The surface covered by the starting nanobody lay on a DUF771 domain-containing protein from Sporolactobacillus. It spanned helix, loop and strand, and mixed nonpolar side chains with charged ones. All structures and binding effects described here were computed, and none was measured.

Target sequence: MPDVQVIVDNQFLAQEVDKVIGQRLSDMGVGTYWTMQRLEYETGHKRDWIKDHILSDPALFREPRPIAKIVKGQWLFRAKGMSEHLDKLFDQL

Starting nanobody sequence: QVQLVESGGGLVRTGGSLRLSCAASGSISNIIFMKWYRQAPGLQREWIATISRKGAVDYASSVEGRFTGSRENEETVYLYLNNLEPEDTAVYYCEVQLFDDFRFYWGQGTQVTVSS

Residues are numbered sequentially along each chain, without an antibody numbering scheme. Each trial was made from, and compared with, the best design so far, termed the incumbent.

## Trial 1: I32L

The first trial examined I32L in the binder's CDR1, where Ile32 lay against target Lys51 and Trp75. Predicted binding was essentially unaffected, and the starting design remained the incumbent. Leucine kept Trp75 and exchanged Lys51 for Leu55, apparently an even trade between similarly hydrophobic isomers.

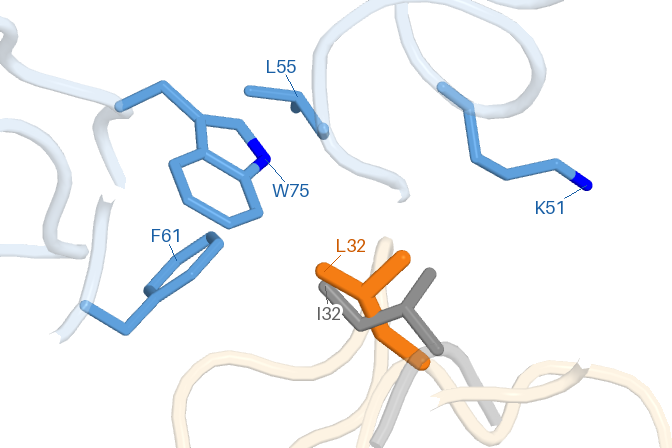
I32L beside target Lys51, Leu55, Phe61 and Trp75, with the old side chain gray, the new one orange and target residues blue. Dashes in these pictures mark polar contacts in a single prediction; the discussion ignores those that don't recur across predictions.

## Trial 2: D58G+F99P

Binder Asp58, in CDR2, touched target Pro58 and formed a salt bridge with Arg62. Phe99, in CDR3, sat among target Met36, Arg47, Lys51, Leu55 and Trp75, with a backbone hydrogen bond to Trp75. When D58G+F99P was modeled, the complex was destabilized, and the pair was discarded. No reliable binding geometry emerged. Loss of the charge, loss of the ring or proline's backbone constraint could each have contributed.

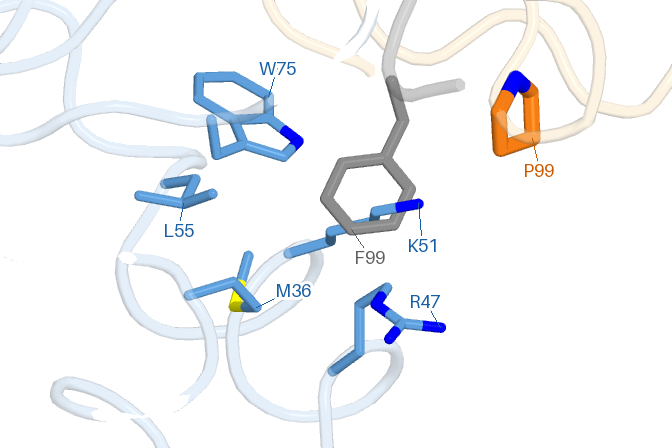
F99P among target Met36, Arg47, Lys51, Leu55 and Trp75.

## Trial 3: A56V

Ala56, in CDR2, rested on target Pro58. For predicted binding, A56V was neutral, and it was not retained. Valine reached only the same proline, so its extra methyl groups seemed to add little.

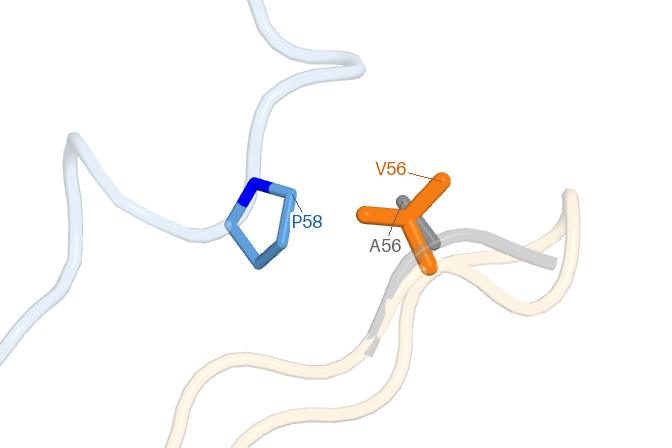
A56V next to target Pro58.

## Trial 4: F99I+R103Q

These CDR3 substitutions replaced Phe99, with its contacts around target Leu55 and Trp75, and Arg103, which had no consistent partner. Introducing F99I+R103Q lowered predicted affinity, and the incumbent stood. The variant could not be placed with confidence. Given Phe99's extensive contacts, its loss was the likelier cause, although this was not isolated.

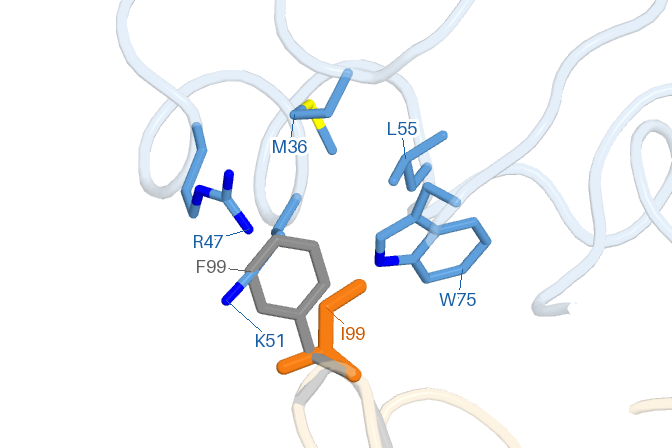
F99I with target Met36, Arg47, Lys51, Leu55 and Trp75.

## Trial 5: F33L+F99G

F33L+F99G removed the CDR1 ring that met target Phe61 and the CDR3 ring beside target Trp75. The computed verdict was impairment, and neither substitution was kept. The binder's position became uncertain. Glycine probably left Phe99's site empty and loosened the loop, while leucine's effect could not be separated.

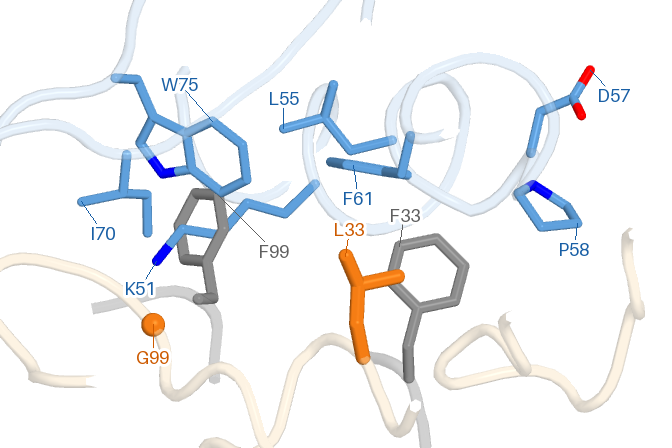
F33L+F99G near target Lys51, Leu55, Pro58, Phe61 and Trp75.

## Trial 6: F99W

Here F99W was examined alone, enlarging the ring that lay between target Met36, Leu55 and Trp75. Predicted binding was about the same, and phenylalanine stayed. An indole might supply comparable flat, hydrophobic surface, but the model gave no dependable arrangement, leaving this apparent tolerance in doubt.

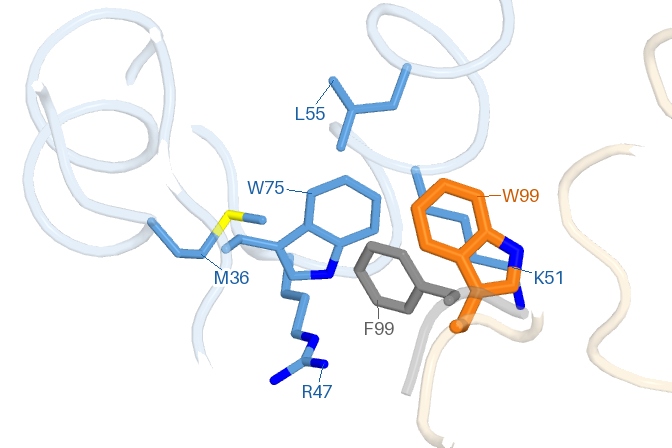
F99W amid target Met36, Arg47, Lys51, Leu55 and Trp75.

## Trial 7: F99V

F99V put a small, branched side chain where the binder's ring had touched target residues including Arg47 and Lys51. The modeled complex was destabilized, and the variant was dropped. Its contacts were unresolved, but valine was plausibly too short to span the site.

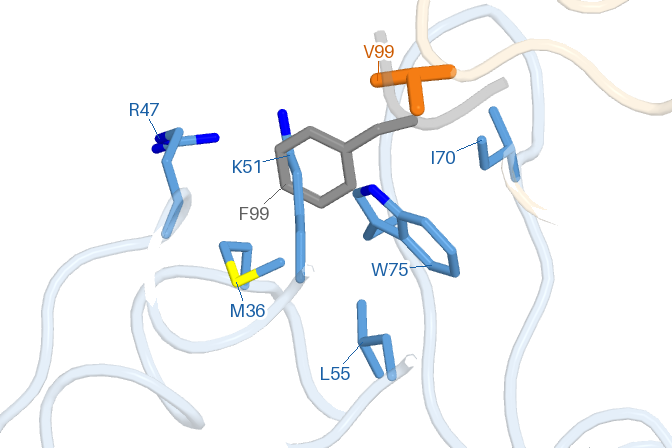
F99V facing target Met36, Arg47, Lys51, Leu55 and Trp75.

## Trial 8: F99Y

F99Y added a hydroxyl to the ring nestled against target Met36 and Leu55. It was detrimental to predicted binding and was rejected. No trustworthy placement was found. Aromaticity alone evidently did not suffice, perhaps because a hydroxyl at the ring's tip lacked room or a hydrogen-bond partner.

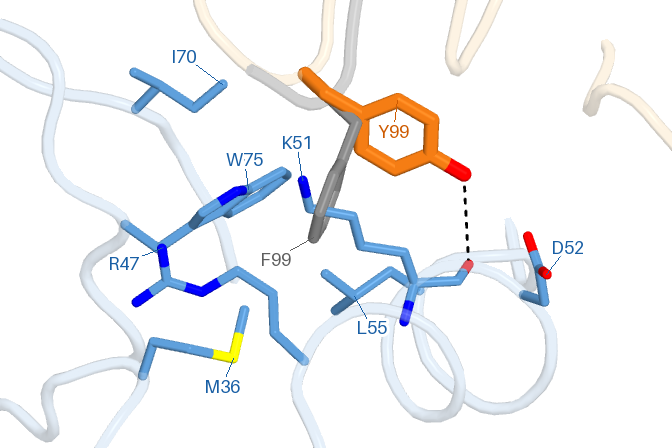
F99Y near target Met36, Arg47, Lys51, Asp52, Leu55 and Trp75.

## Trial 9: F99Q

F99Q offered a flexible amide in place of the ring adjoining target Leu55 and Trp75. Introducing it lowered computed affinity, so Phe99 was retained. The geometry was again uncertain. Taken together, the substitutions here suggested a need for a broad aromatic face without a polar tip.

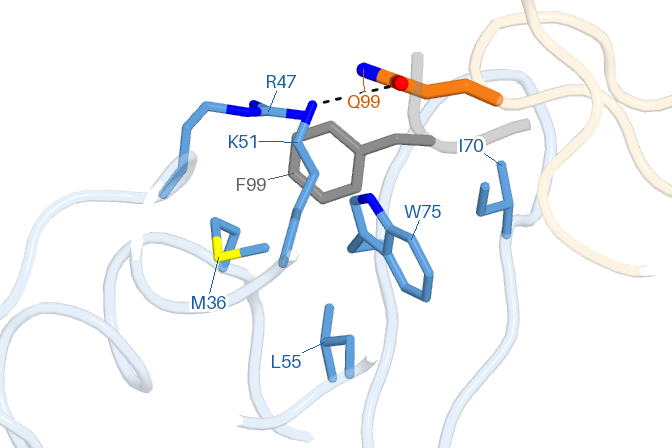
F99Q alongside target Met36, Arg47, Lys51, Leu55 and Trp75.

## Trial 10: F102P

F102P altered the CDR3 residue that leaned on target Ile70 and Gly73. The predicted verdict was a large improvement, and this variant became the incumbent. Proline touched only Gly73. Elsewhere, binder Ile32 and Lys35 gained contact with target Phe61, Lys35 also hydrogen-bonding to its backbone, while Asp58 stopped packing against target Arg62. Proline may have stiffened CDR3, or shedding the bulky ring may have let the binder settle toward Phe61.

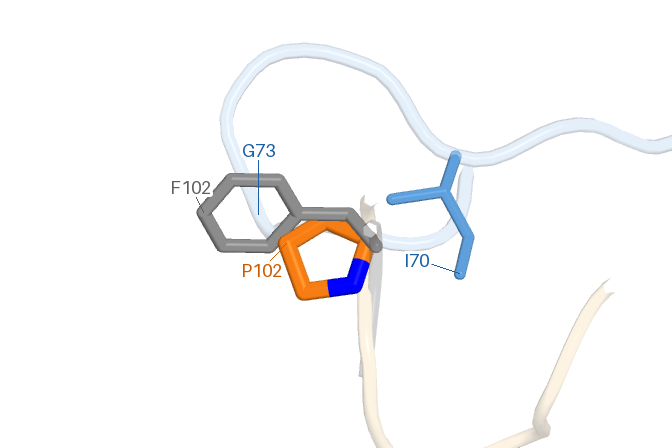
F102P beside target Ile70 and Gly73.

## Trial 11: S52T+A56R

This trial examined S52T+A56R in CDR2. Ser52 touched target Ser56 and Pro58 and hydrogen-bonded to the Ser56 backbone, while Ala56 met only Pro58. Predicted binding was enhanced, and both substitutions were carried forward. Threonine preserved serine's interactions and reached Phe61, presumably through its added methyl. Arginine kept Pro58 and formed a salt bridge with target Asp57, which valine could not have done. Binder Ile32 also gained target Leu55. Either substitution could have produced the benefit.

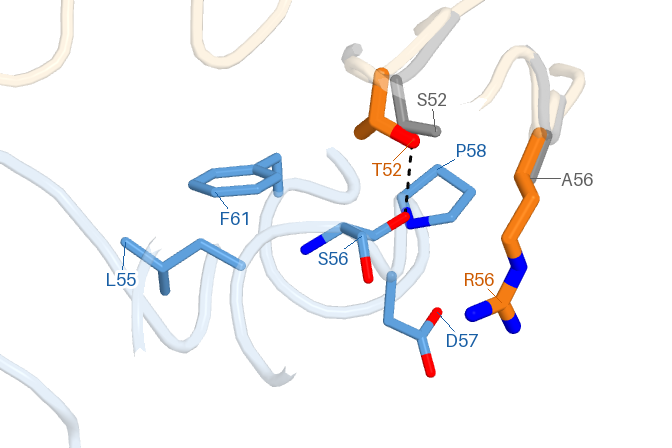
S52T+A56R along target Leu55, Ser56, Asp57, Pro58 and Phe61.

## Trial 12: F33V+D100N

Binder Phe33 contacted target Phe61, and Asp100, in CDR3, formed a salt bridge with target Arg47. When F33V+D100N was modeled, the complex was destabilized, and the incumbent was kept. Valine still touched Phe61, while asparagine made a hydrogen bond in place of the salt bridge. Binder Asn30 and Ile32 lost their packing against target Lys51, and Ile32 also left Phe61. The neutralized charge or the looser CDR1 might have been responsible.

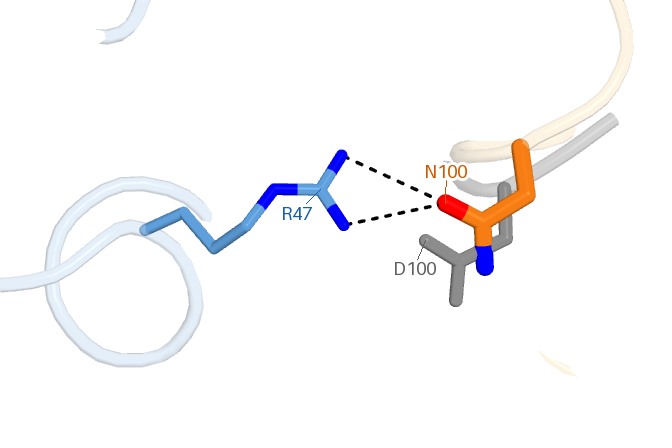
D100N opposite target Arg47.

## Trial 13: F33Y+T50W

F33Y+T50W enlarged Phe33, next to target Phe61, and CDR2's Thr50, next to target Pro58. The pair was strongly detrimental to predicted binding and was set aside. No convincing complex resulted. Crowding was a reasonable explanation, particularly with an indole replacing a small residue already against the target.

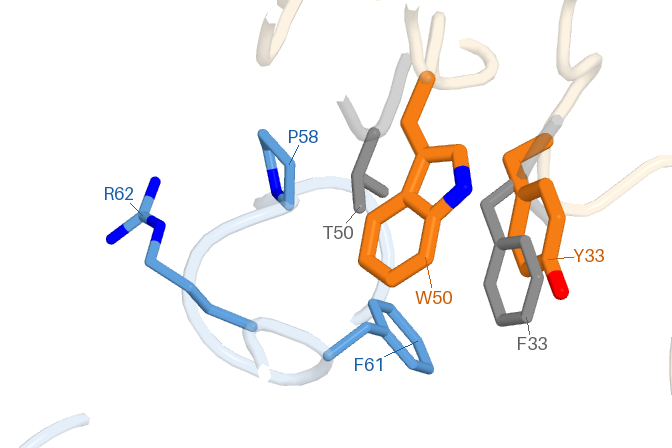
F33Y+T50W near target Pro58, Phe61 and Arg62.

## Trial 14: F33A+P102A

Alanine replaced both binder Phe33, against target Phe61, and Pro102, against target Gly73. Introducing F33A+P102A lowered predicted affinity, and neither was adopted. Ala33 had no stable contact, and Ala102 touched Ile70 instead. Binder Ile32 and Lys35 no longer packed against Phe61, nor Asn30 against Lys51. Poorer coverage of Phe61 and a more flexible CDR3 were both possible causes.

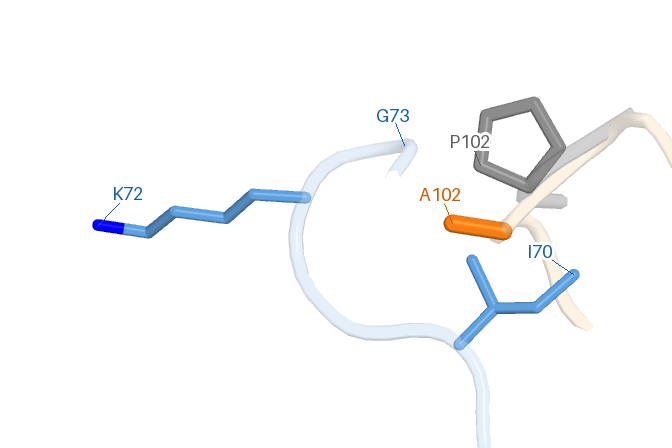
P102A by target Ile70, Lys72 and Gly73.

## Trial 15: R53Y+D58S+Q97L

In CDR2, Arg53 paired with target Asp52, though near the like charge of Lys51, and Asp58 touched target Pro58 and paired with Arg62. In CDR3, Gln97 contacted target Ile70. With R53Y+D58S+Q97L, the computed verdict was severe impairment, and the incumbent stood. The binder could not be positioned reliably. Removing the CDR2 salt bridges was a plausible cause, but leucine's contribution remained unknown.

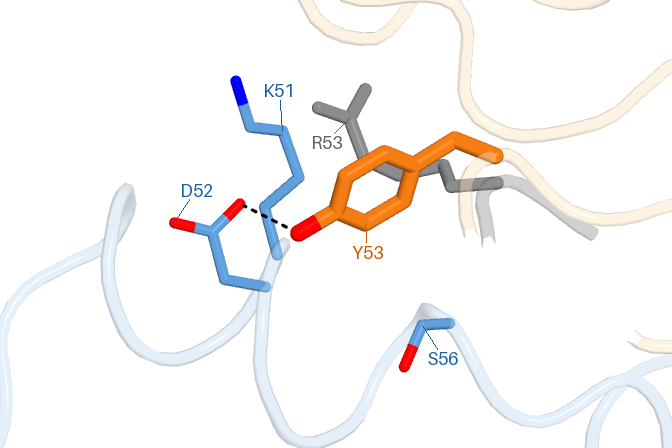
R53Y near target Lys51, Asp52 and Ser56.

## Trial 16: I32Y+F33W+T50F

Here I32Y+F33W+T50F was examined. Ile32 by now touched target Lys51, Leu55, Phe61 and Trp75, while Phe33 met Phe61 and Thr50 met Pro58. Predicted binding was greatly diminished, and the variant was discarded. Its contacts could not be established. As in trial 13, larger aromatic side chains may have overfilled a closely fitting region.

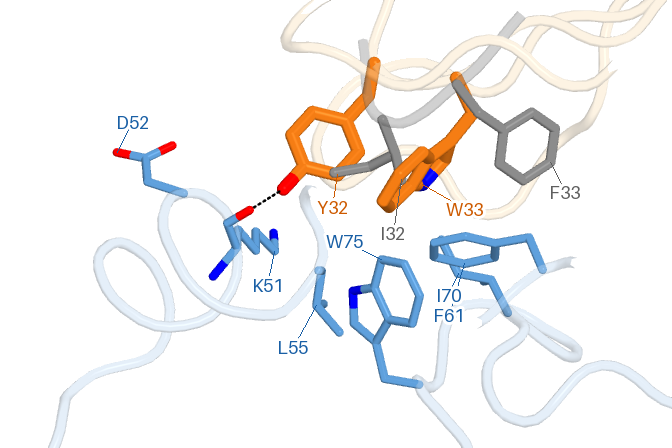
I32Y+F33W around target Lys51, Leu55, Phe61 and Trp75.

## Trial 17: N30D+I32L+R56K

Asn30, in CDR1, hydrogen-bonded to target Lys51, Ile32 bridged the patch from Lys51 to Trp75, and Arg56 paired with target Asp57. When N30D+I32L+R56K was modeled, the complex was markedly destabilized, and none was kept. Asp30 gained a salt bridge with Lys51, but Leu32 retained only Phe61 and Trp75, and Lys56 only Pro58. Binder Lys35 and Thr52 also stopped packing against Phe61. The new ion pair apparently did not offset these losses, and lysine's charge did not reproduce arginine's interaction.

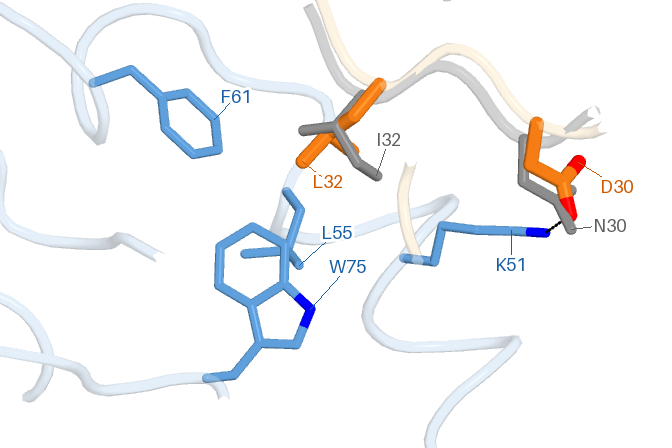
N30D+I32L beside target Lys51, Leu55, Phe61 and Trp75.

## Trial 18: I32L+F33V+Q97L

Binder Ile32 touched target Lys51, Leu55, Phe61 and Trp75, Phe33 touched Phe61, and Gln97 touched Ile70. For predicted binding, I32L+F33V+Q97L was beneficial, and it became the incumbent. Leu32 lay against Leu55 and Trp75, Val33 kept Phe61, and Leu97 joined Phe61, Ile70 and Trp75. Binder Thr50 gained Phe61, Lys54 gained Asp52, and Phe99 added a backbone hydrogen bond to Arg47. The Asn30 contacts with Lys51 and Asp100's salt bridge were lost, so neither seemed indispensable.

Replacing a polar amide with leucine probably suited this hydrophobic patch, perhaps helped by the room valine freed. No substitution could be credited alone, and each had also appeared in an unfavorable combination.

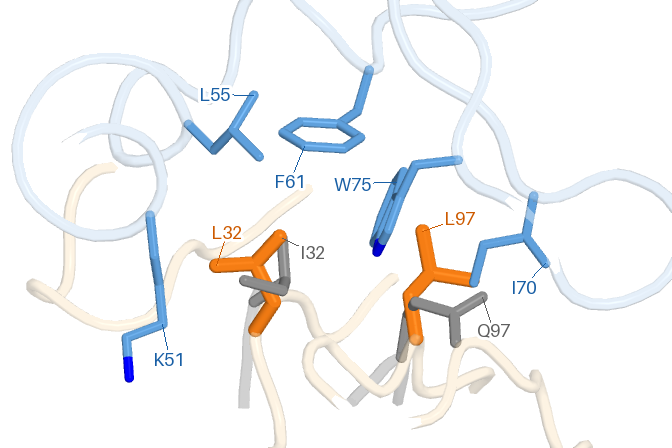
I32L+Q97L against target Lys51, Leu55, Phe61, Ile70 and Trp75.

The best design overall thus carried I32L+F33V+S52T+A56R+Q97L+F102P. It was predicted to bind far better than the starting nanobody, with a confidently modeled interface.

Final sequence: QVQLVESGGGLVRTGGSLRLSCAASGSISNILVMKWYRQAPGLQREWIATITRKGRVDYASSVEGRFTGSRENEETVYLYLNNLEPEDTAVYYCEVLLFDDPRFYWGQGTQVTVSS

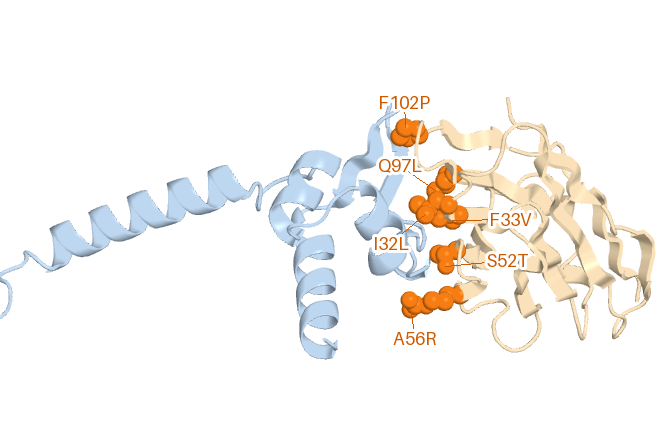
The final complex, with the target pale blue, the binder pale orange and side chains differing from the start as orange spheres.

The predictions favored a hydrophobic center built around binder Phe99, which filled the site formed by target Met36, Arg47, Lys51, Leu55 and Trp75. Only tryptophan matched it, and doubtfully. Compact aliphatic residues at binder positions 32, 33 and 97 together covered target Leu55, Phe61, Ile70 and Trp75. Proline at 102, beside the target's Ile70 to Trp75 segment, gave the only gain attributable to a single substitution.

Around this center, the models favored threonines at binder positions 50 and 52 against target Pro58 and Phe61, with complementary charges nearby. Binder Arg53, Arg56, Asp58 and Lys35 paired with target Asp52, Asp57, Arg62 and Glu63, respectively, although none was tested in isolation. The predictions argued against aliphatic or polar replacements for Phe99, including tyrosine. They also disfavored combinations that crowded positions 32, 33 and 50 with larger rings, removed the CDR2 salt bridges or uncovered target Phe61.